# Reviewing a minibinder for an arginine-rich site on a YlxR family protein

An arginine in a loop of the target, a YlxR family protein from the Terrabacteria group, lies against successive turns of a binder helix, offering its charge, its long side chain and its backbone. The structures and binding effects described here all come from computation, and none is measured.

Target sequence: MAPRTGPERTCVGCRTSGSKLDLIRIVRTPHGEVRVDATGRAPGRGAYVHADRACATAAIAHGSLARSLRVGLRAEEAARLGNEIEREIERDVRR

Starting minibinder, 92 residues: PSERFKELKELFDEFDQDLFYAILNLVIGYLKGEYPSREAAIEAALDSIEADIEQGIGEELFEELYKRYGLDPDNPEEAARVLFEIMERYLQ

This is the structural model for those sequences.
Amino acid sequence: MAPRTGPERTCVGCRTSGSKLDLIRIVRTPHGEVRVDATGRAPGRGAYVHADRACATAAIAHGSLARSLRVGLRAEEAARLGNEIEREIERDVRR
Amino acid sequence: PSERFKELKELFDEFDQDLFYAILNLVIGYLKGEYPSREAAIEAALDSIEADIEQGIGEELFEELYKRYGLDPDNPEEAARVLFEIMERYLQ
């Protein structure tokens, strides 16, 4: 019997669970790079945030994203990541 | 040899296909020489699996892994090693 819902993850911004379809995966690659993973299949440690500016902002500002990825983010890295997430949110909305 | 890979893929298809391919892509990278050792690649796979367990995916999937392969959900290192081996054999 197939699962009735797709796989779920917990948003590190708001700490509620939901379908992966509503979440953006952020990956820390094996080489230490942190970026948005649009495929959901990039190798590395993943963390998830709702495709929503409030969740993305909270995850970065409170440090929960960096903690979940077990990485330190410098201010310019956090800003770049925030911009990348925002672009992904806008791409998702225009579908 | 490919039988175990096929069974593993079918199990992940029921729960989380993306996790399967994330691990598979890691093994592909290892075979291309992107890691200093096999143990380093297995550690990276474990790190990825632990992150997903922390986010709640692992309970149902690992219950089935325990039933079918005897992999203890309290020992994700063993699970990572076994999954890595199955995928490695298939890709070779």

That arginine is Arg41, met by Asp18, Tyr21, Ala22 and Asn25 on the binder's second helix. On the third helix, Asp47, Asp52 and Glu54 face target Arg9, Arg28, Arg45 and Arg70. Each round mutates the binder that is the running best, initially the starting design, and is judged against it. Only improvements carry forward.

## Round 1: Ala51 to Phe

Phenylalanine in place of Ala51 is predicted to destabilize the complex. The alanine, on the third helix, rests against target Arg45, whereas the ring reaches target Arg9 and Tyr48. Binder Asp47 loses its salt bridge and backbone hydrogen bond to Arg45, and new bridges from binder Glu50 to target Arg45 and Arg70 apparently fail to compensate.

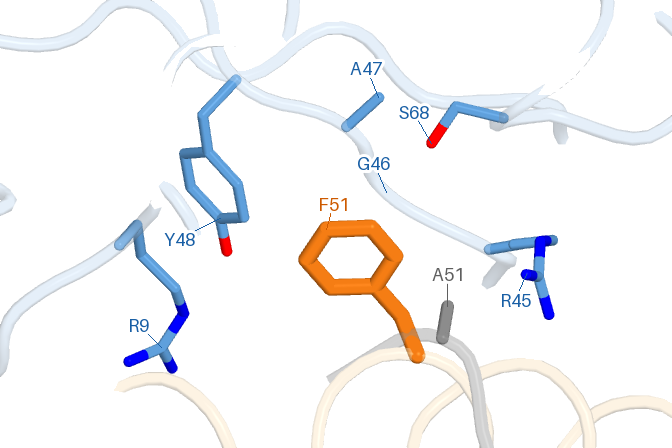
Phenylalanine (orange) in place of Ala51 (gray), with target residues including Arg9, Arg45 and Tyr48 in blue. The close-ups each come from a single predicted structure, whose polar contacts are dashed; the text follows the consensus of the predictions, so the two can differ.

## Round 2: Ala22 to Tyr, Glu54 to Trp

Tyrosine in place of Ala22 and tryptophan in place of Glu54 are predicted to destabilize the complex greatly. Ala22 touches target Arg41, and Glu54 pairs with target Arg45 and Arg70. The variant cannot be placed reliably, so lost charge and added bulk are only plausible causes.

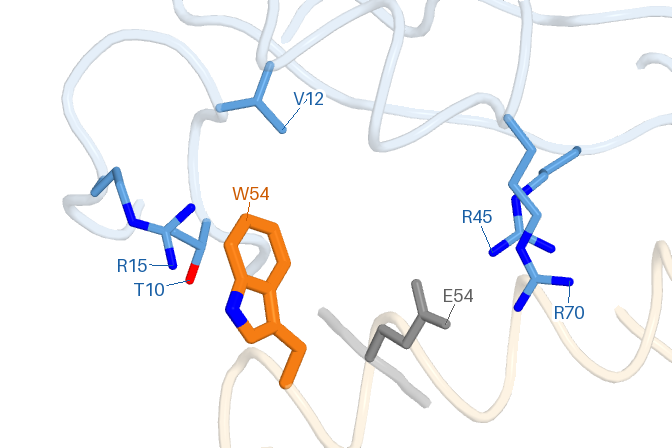
Tryptophan in place of Glu54, with target Arg45 and Arg70.

## Round 3: Asp47 to Lys, Gln55 to Glu

A large destabilization is predicted for lysine in place of Asp47 with glutamate in place of Gln55. Asp47 bridges target Arg28 and Arg45, while Gln55, on the same helix, hydrogen-bonds to the backbone of target Gly46. The new arrangement is uncertain, though those arginines could well repel a lysine.

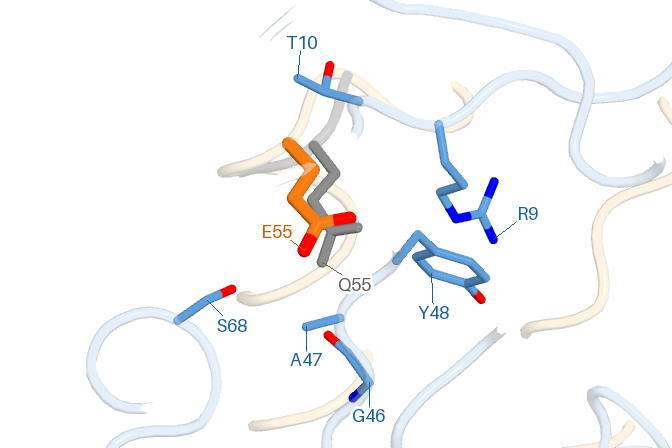
Glutamate in place of Gln55, overlaid on the earlier design's pose near target Thr10, Gly46 and Tyr48.

## Round 4: Ala22 to Gln

Glutamine in place of Ala22 is predicted to stabilize the complex and joins the running best. Alanine reaches only target Arg41. Glutamine keeps that contact, lies along target Arg25, and hydrogen-bonds to Arg25 and the backbone of target Gly40. Its amide probably satisfies polar groups beyond a methyl's reach.

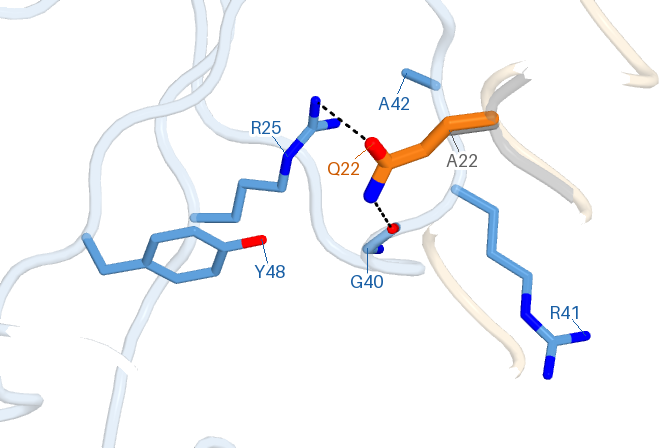
Glutamine in place of Ala22, with target Arg25, Gly40 and Arg41.

## Round 5: Asp52 to Lys

Lysine in place of Asp52 is predicted to destabilize the complex severely. A salt bridge with target Arg9 becomes a close approach of positive charges, the likely cause. Binder Asp16 also loses its contacts with target Pro7 and Lys20.

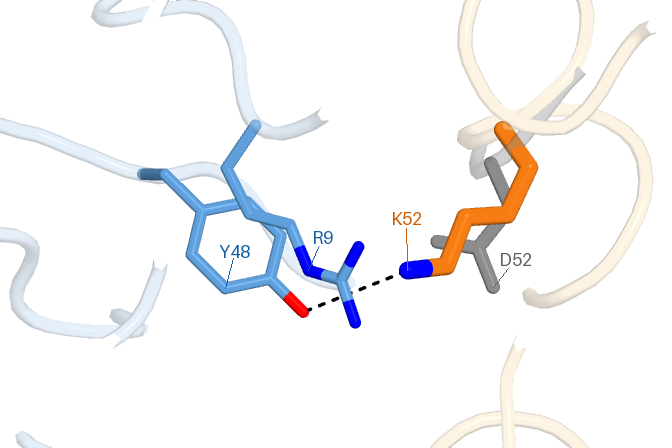
Lysine in place of Asp52, with target Arg9 and Tyr48.

## Round 6: Tyr21 to Gln

Glutamine in place of Tyr21 leaves predicted stability about unchanged, so tyrosine stays. Either side chain lies against target Arg41, suggesting that this contact does not require a ring.

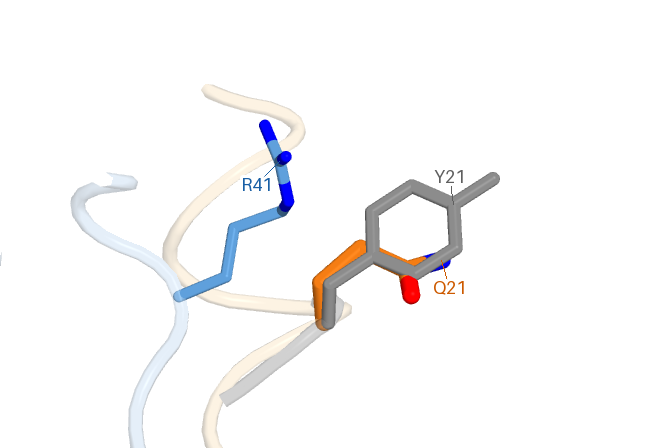
Glutamine in place of Tyr21, beside target Arg41.

## Round 7: Tyr35 to Trp, Ala51 to Gln

Together, tryptophan in place of Tyr35 and glutamine in place of Ala51 are predicted to destabilize the complex greatly. Binder loop position 35 still meets target Pro30. Gln51 stays against target Arg45 and adds a hydrogen bond to the backbone of target Gly46, while binder Asp47 loses its packing against Arg45. These contacts hardly explain so large a loss.

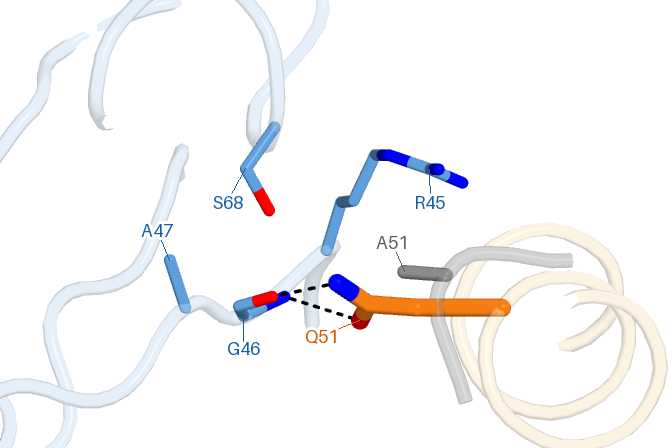
Glutamine in place of Ala51, with target Arg45 and Gly46.

## Round 8: Asp18 to Thr, Ala51 to Trp

With threonine in place of Asp18 and tryptophan in place of Ala51, the complex is predicted to be strongly destabilized. No dependable geometry emerges. Threonine cannot reproduce the aspartate's salt bridges to target Lys20 and Arg41, and tryptophan may crowd target Arg45.

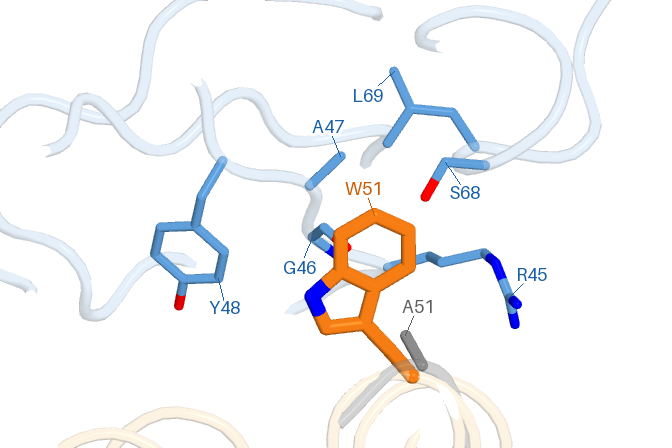
Tryptophan in place of Ala51, overlaid on the earlier design's pose near target Arg45 and Tyr48.

## Round 9: Ala44 to Pro, Gln55 to Phe

Proline in place of Ala44 and phenylalanine in place of Gln55 are predicted to destabilize the complex sharply, leaving the binder's placement uncertain. Ala44 touches target Pro30 from the third helix, which proline could distort. Phenylalanine also lacks the amide that bonds to the backbone of target Gly46.

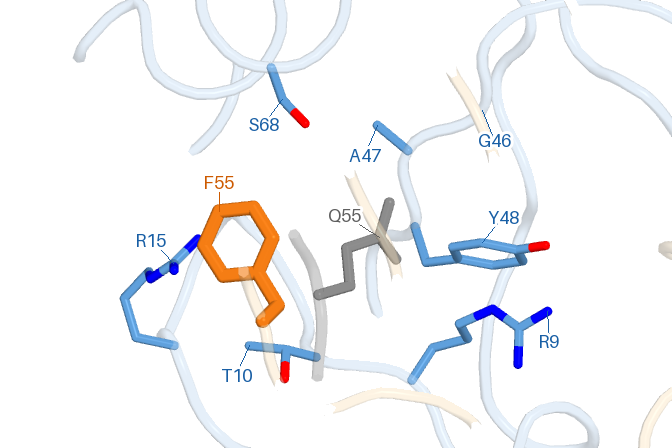
Phenylalanine in place of Gln55, overlaid on the earlier design's pose near target Arg9, Gly46 and Tyr48.

## Round 10: Leu26 to Val, Asp52 to Arg

The prediction for valine in place of Leu26 with arginine in place of Asp52 is a large destabilization. Valine preserves the second helix's contact with target Pro43. Arginine replaces the salt bridge to target Arg9 with a like charge, and the earlier lysine result makes it the likelier culprit.

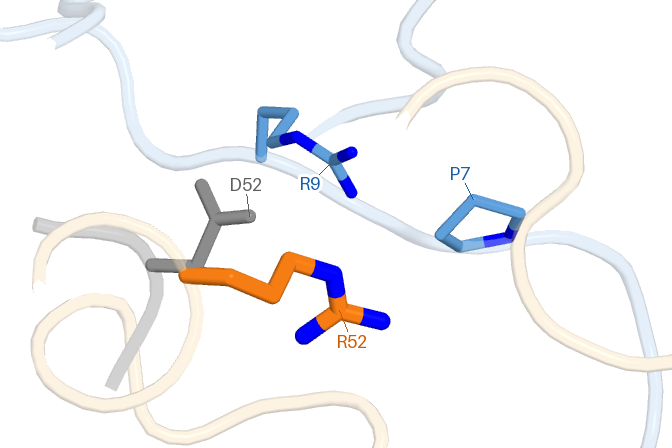
Arginine in place of Asp52, with target Pro7 and Arg9.

## Round 11: Glu50 to Trp, Asp52 to Arg

Tryptophan in place of Glu50 and arginine in place of Asp52 are predicted to destabilize the complex heavily. Glu50, on the third helix, only grazes target Arg45 and Arg70. Repulsion from target Arg9 may again matter, but the modelled structure is too uncertain to show it.

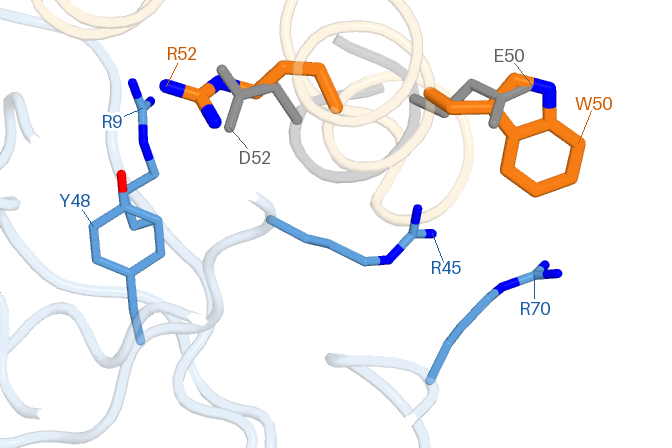
Tryptophan in place of Glu50 and arginine in place of Asp52, with target Arg9, Arg45 and Arg70.

## Round 12: Asp18 to Trp, Glu34 to Thr

Tryptophan in place of Asp18, paired with threonine in place of Glu34, is predicted to destabilize the complex greatly. The indole lies against target Lys20, Leu21 and Gly40, but the salt bridges to target Lys20 and Arg41 disappear. Thr34, in a binder loop, settles against target His31, which glutamate only brushes. The new packing seems a poor exchange for charge pairing.

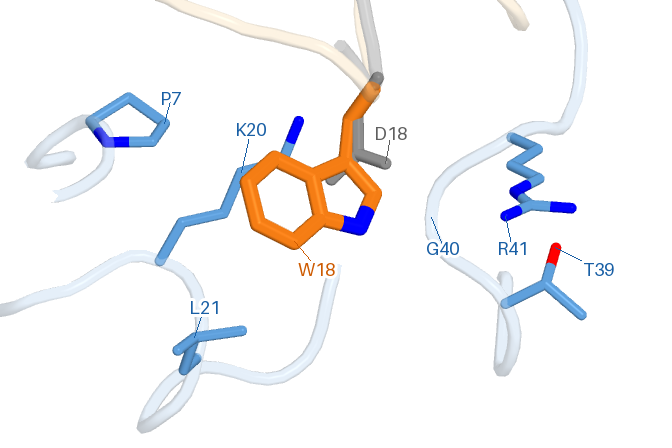
Tryptophan in place of Asp18, with target Lys20, Leu21 and Arg41.

## Round 13: Glu54 to Gln

Glutamine in place of Glu54 is predicted to destabilize the complex. Salt bridges to target Arg45 and Arg70 become hydrogen bonds, and binder Asp16 loses its bridge to target Arg9. Since the side chain's shape scarcely changes, the missing charge is probably responsible.

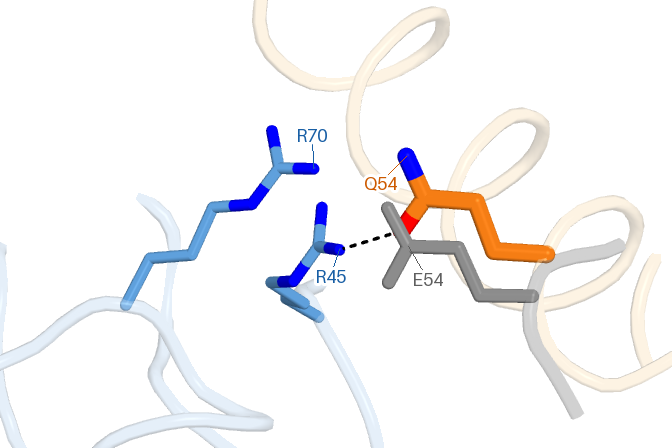
Glutamine in place of Glu54, with target Arg45 and Arg70.

## Round 14: Gln17 to Trp, Asp52 to Gln

Predicted stability holds roughly level with tryptophan in place of Gln17 and glutamine in place of Asp52, and neither is kept. Position 17, on the second helix, trades a hydrogen bond to target Arg41 for a glancing contact, while Gln52 has no lasting partner. Unless tryptophan compensates, losing the bridge to target Arg9 appears much cheaper than facing it with a positive charge.

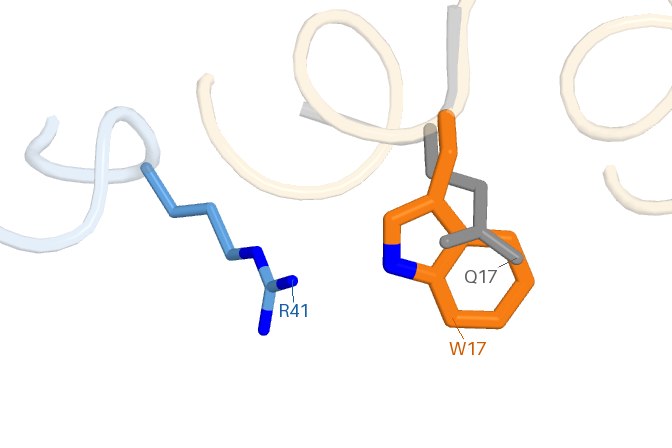
Tryptophan in place of Gln17, beside target Arg41.

## Round 15: Phe15 to Tyr, Leu26 to Ala

Tyrosine in place of Phe15 and alanine in place of Leu26 are predicted to stabilize the complex, and both carry forward. Position 15, on the first helix, still skims target Pro7 and now Arg4, while alanine retains the contact with target Pro43. Binder Gln22 gains contact with target Ala42, and binder Asp47 with target Gly44, though its salt bridge to target Arg45 goes. A smaller residue may let the target loop settle closer, but neither mutation is tested alone.

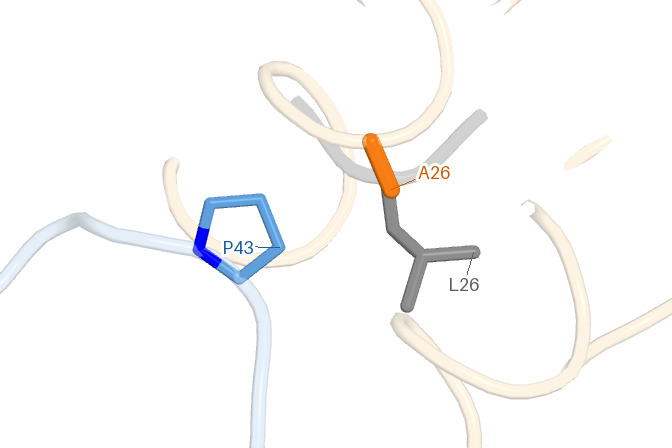
Alanine in place of Leu26, beside target Pro43.

## Round 16: Asp18 to Gly, Glu54 to Asn

Severe destabilization is predicted for glycine in place of Asp18 with asparagine in place of Glu54. The variant has no trustworthy placement. It lacks the acids that pair with target Lys20, Arg41, Arg45 and Arg70, and glycine may also loosen the second helix.

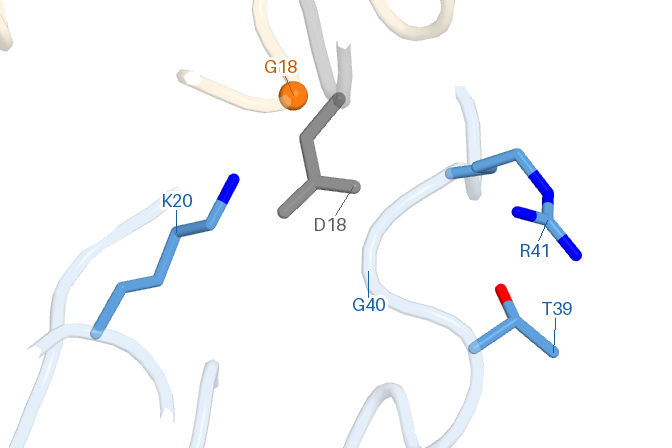
Glycine in place of Asp18, with target Lys20 and Arg41.

## Round 17: Gln22 to Asp, Tyr35 to Ser

Aspartate in place of Gln22 and serine in place of Tyr35 are predicted to destabilize the complex greatly. The new contacts are unresolved. Aspartate may be too short to copy glutamine's bonds to target Arg25 and Gly40, and serine offers target Pro30 little surface.

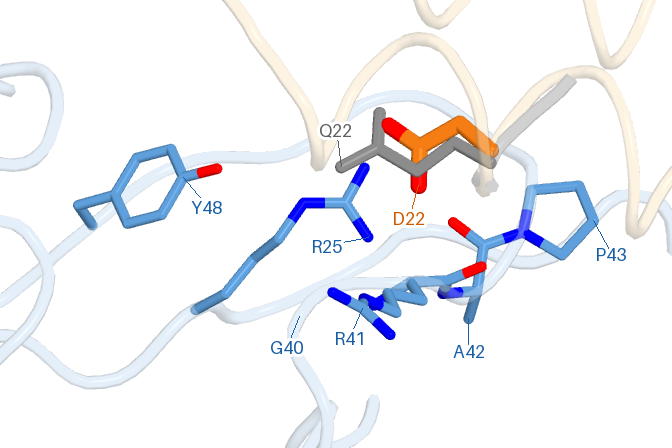
Aspartate in place of Gln22, overlaid on the earlier design's pose near target Arg25, Gly40 and Arg41.

## Round 18: Tyr35 to Phe, Gln55 to Glu

Phenylalanine in place of Tyr35 and glutamate in place of Gln55 are predicted to stabilize the complex, giving a new running best. The ring still covers target Pro30. Gln55 by now only brushes target Arg9, Gly46 and Ser68, whereas glutamate hydrogen-bonds to target Thr10 and may suit the basic surroundings. Either mutation could supply the gain. Glutamate's presence here hints that binder Lys47 drives the loss in round 3, although the backgrounds differ.

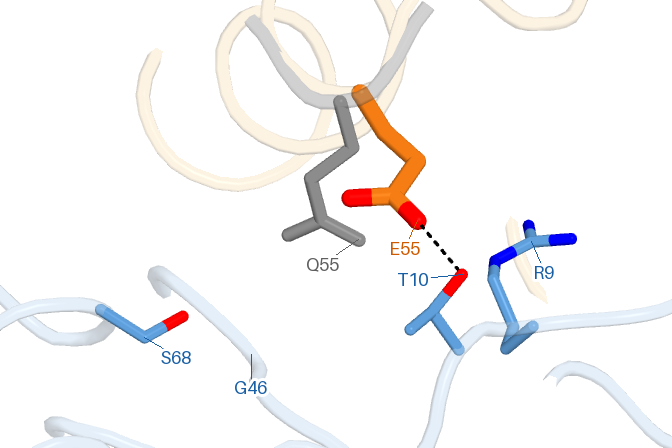
Glutamate in place of Gln55, with target Arg9, Thr10 and Gly46.

## Round 19: Asn25 to Trp, Glu60 to Ile

Tryptophan in place of Asn25, with isoleucine in place of Glu60, is predicted to destabilize the complex. Tryptophan still touches target Pro43 but drops the hydrogen bond to the backbone of target Arg41. A backbone bond between binder Ala44 and target Gly44 also goes. Position 60, on the fourth helix, has no persistent target contact in either form, so the lost bonds are the likelier explanation.

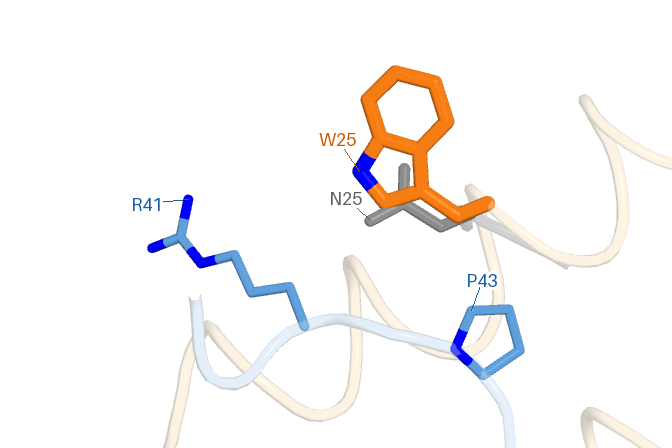
Tryptophan in place of Asn25, with target Arg41 and Pro43.

## The best design

The design from round 18 is the best overall, differing from the start by Tyr15, Gln22, Ala26, Phe35 and Glu55. It is predicted to form a far more stable complex, and its interface is modelled with confidence.

Final sequence: PSERFKELKELFDEYDQDLFYQILNAVIGYLKGEFPSREAAIEAALDSIEADIEEGIGEELFEELYKRYGLDPDNPEEAARVLFEIMERYLQ

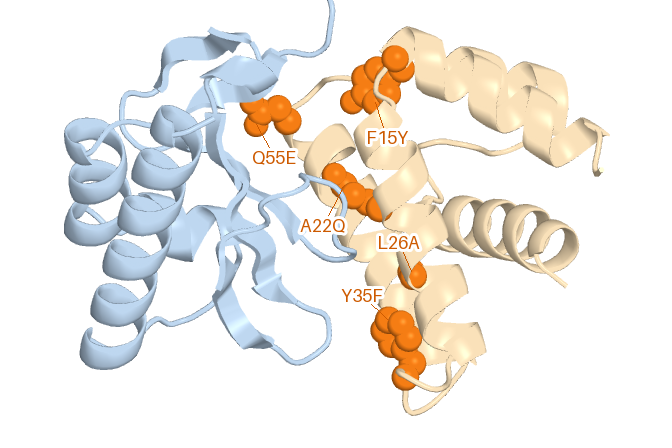
The final complex, with the target pale blue, the binder pale orange and side chains that differ from the start as orange spheres.

## What this target wants from a binder

The predictions favor acids facing the target's basic side chains: binder Asp16 at Arg9 and Lys20, Asp18 at Lys20 and Arg41, Asp47 at Arg28, and Glu54 at Arg45 and Arg70. Of these, only Glu54 is tested alone. Binder position 52, opposite target Arg9, suits aspartate and may tolerate a neutral amide.

Along the target loop from Gly40 to Gly44, they favor polar side chains that reach the backbone, as binder Gln22, Asn25 and Ser48 do. Gln22, which also engages target Arg25, has the clearest support. Binder position 21 accepts tyrosine or glutamine. Paired mutations suggest binder Ala26 against target Pro43, Phe35 against target Pro30 and Glu55 near target Thr10, with Tyr15 at the edge.

The predictions argue against positive charge at binder position 52 and probably 47, against enlarging Ala51, and against giving up the acids at positions 18 and 54, even for more packing surface.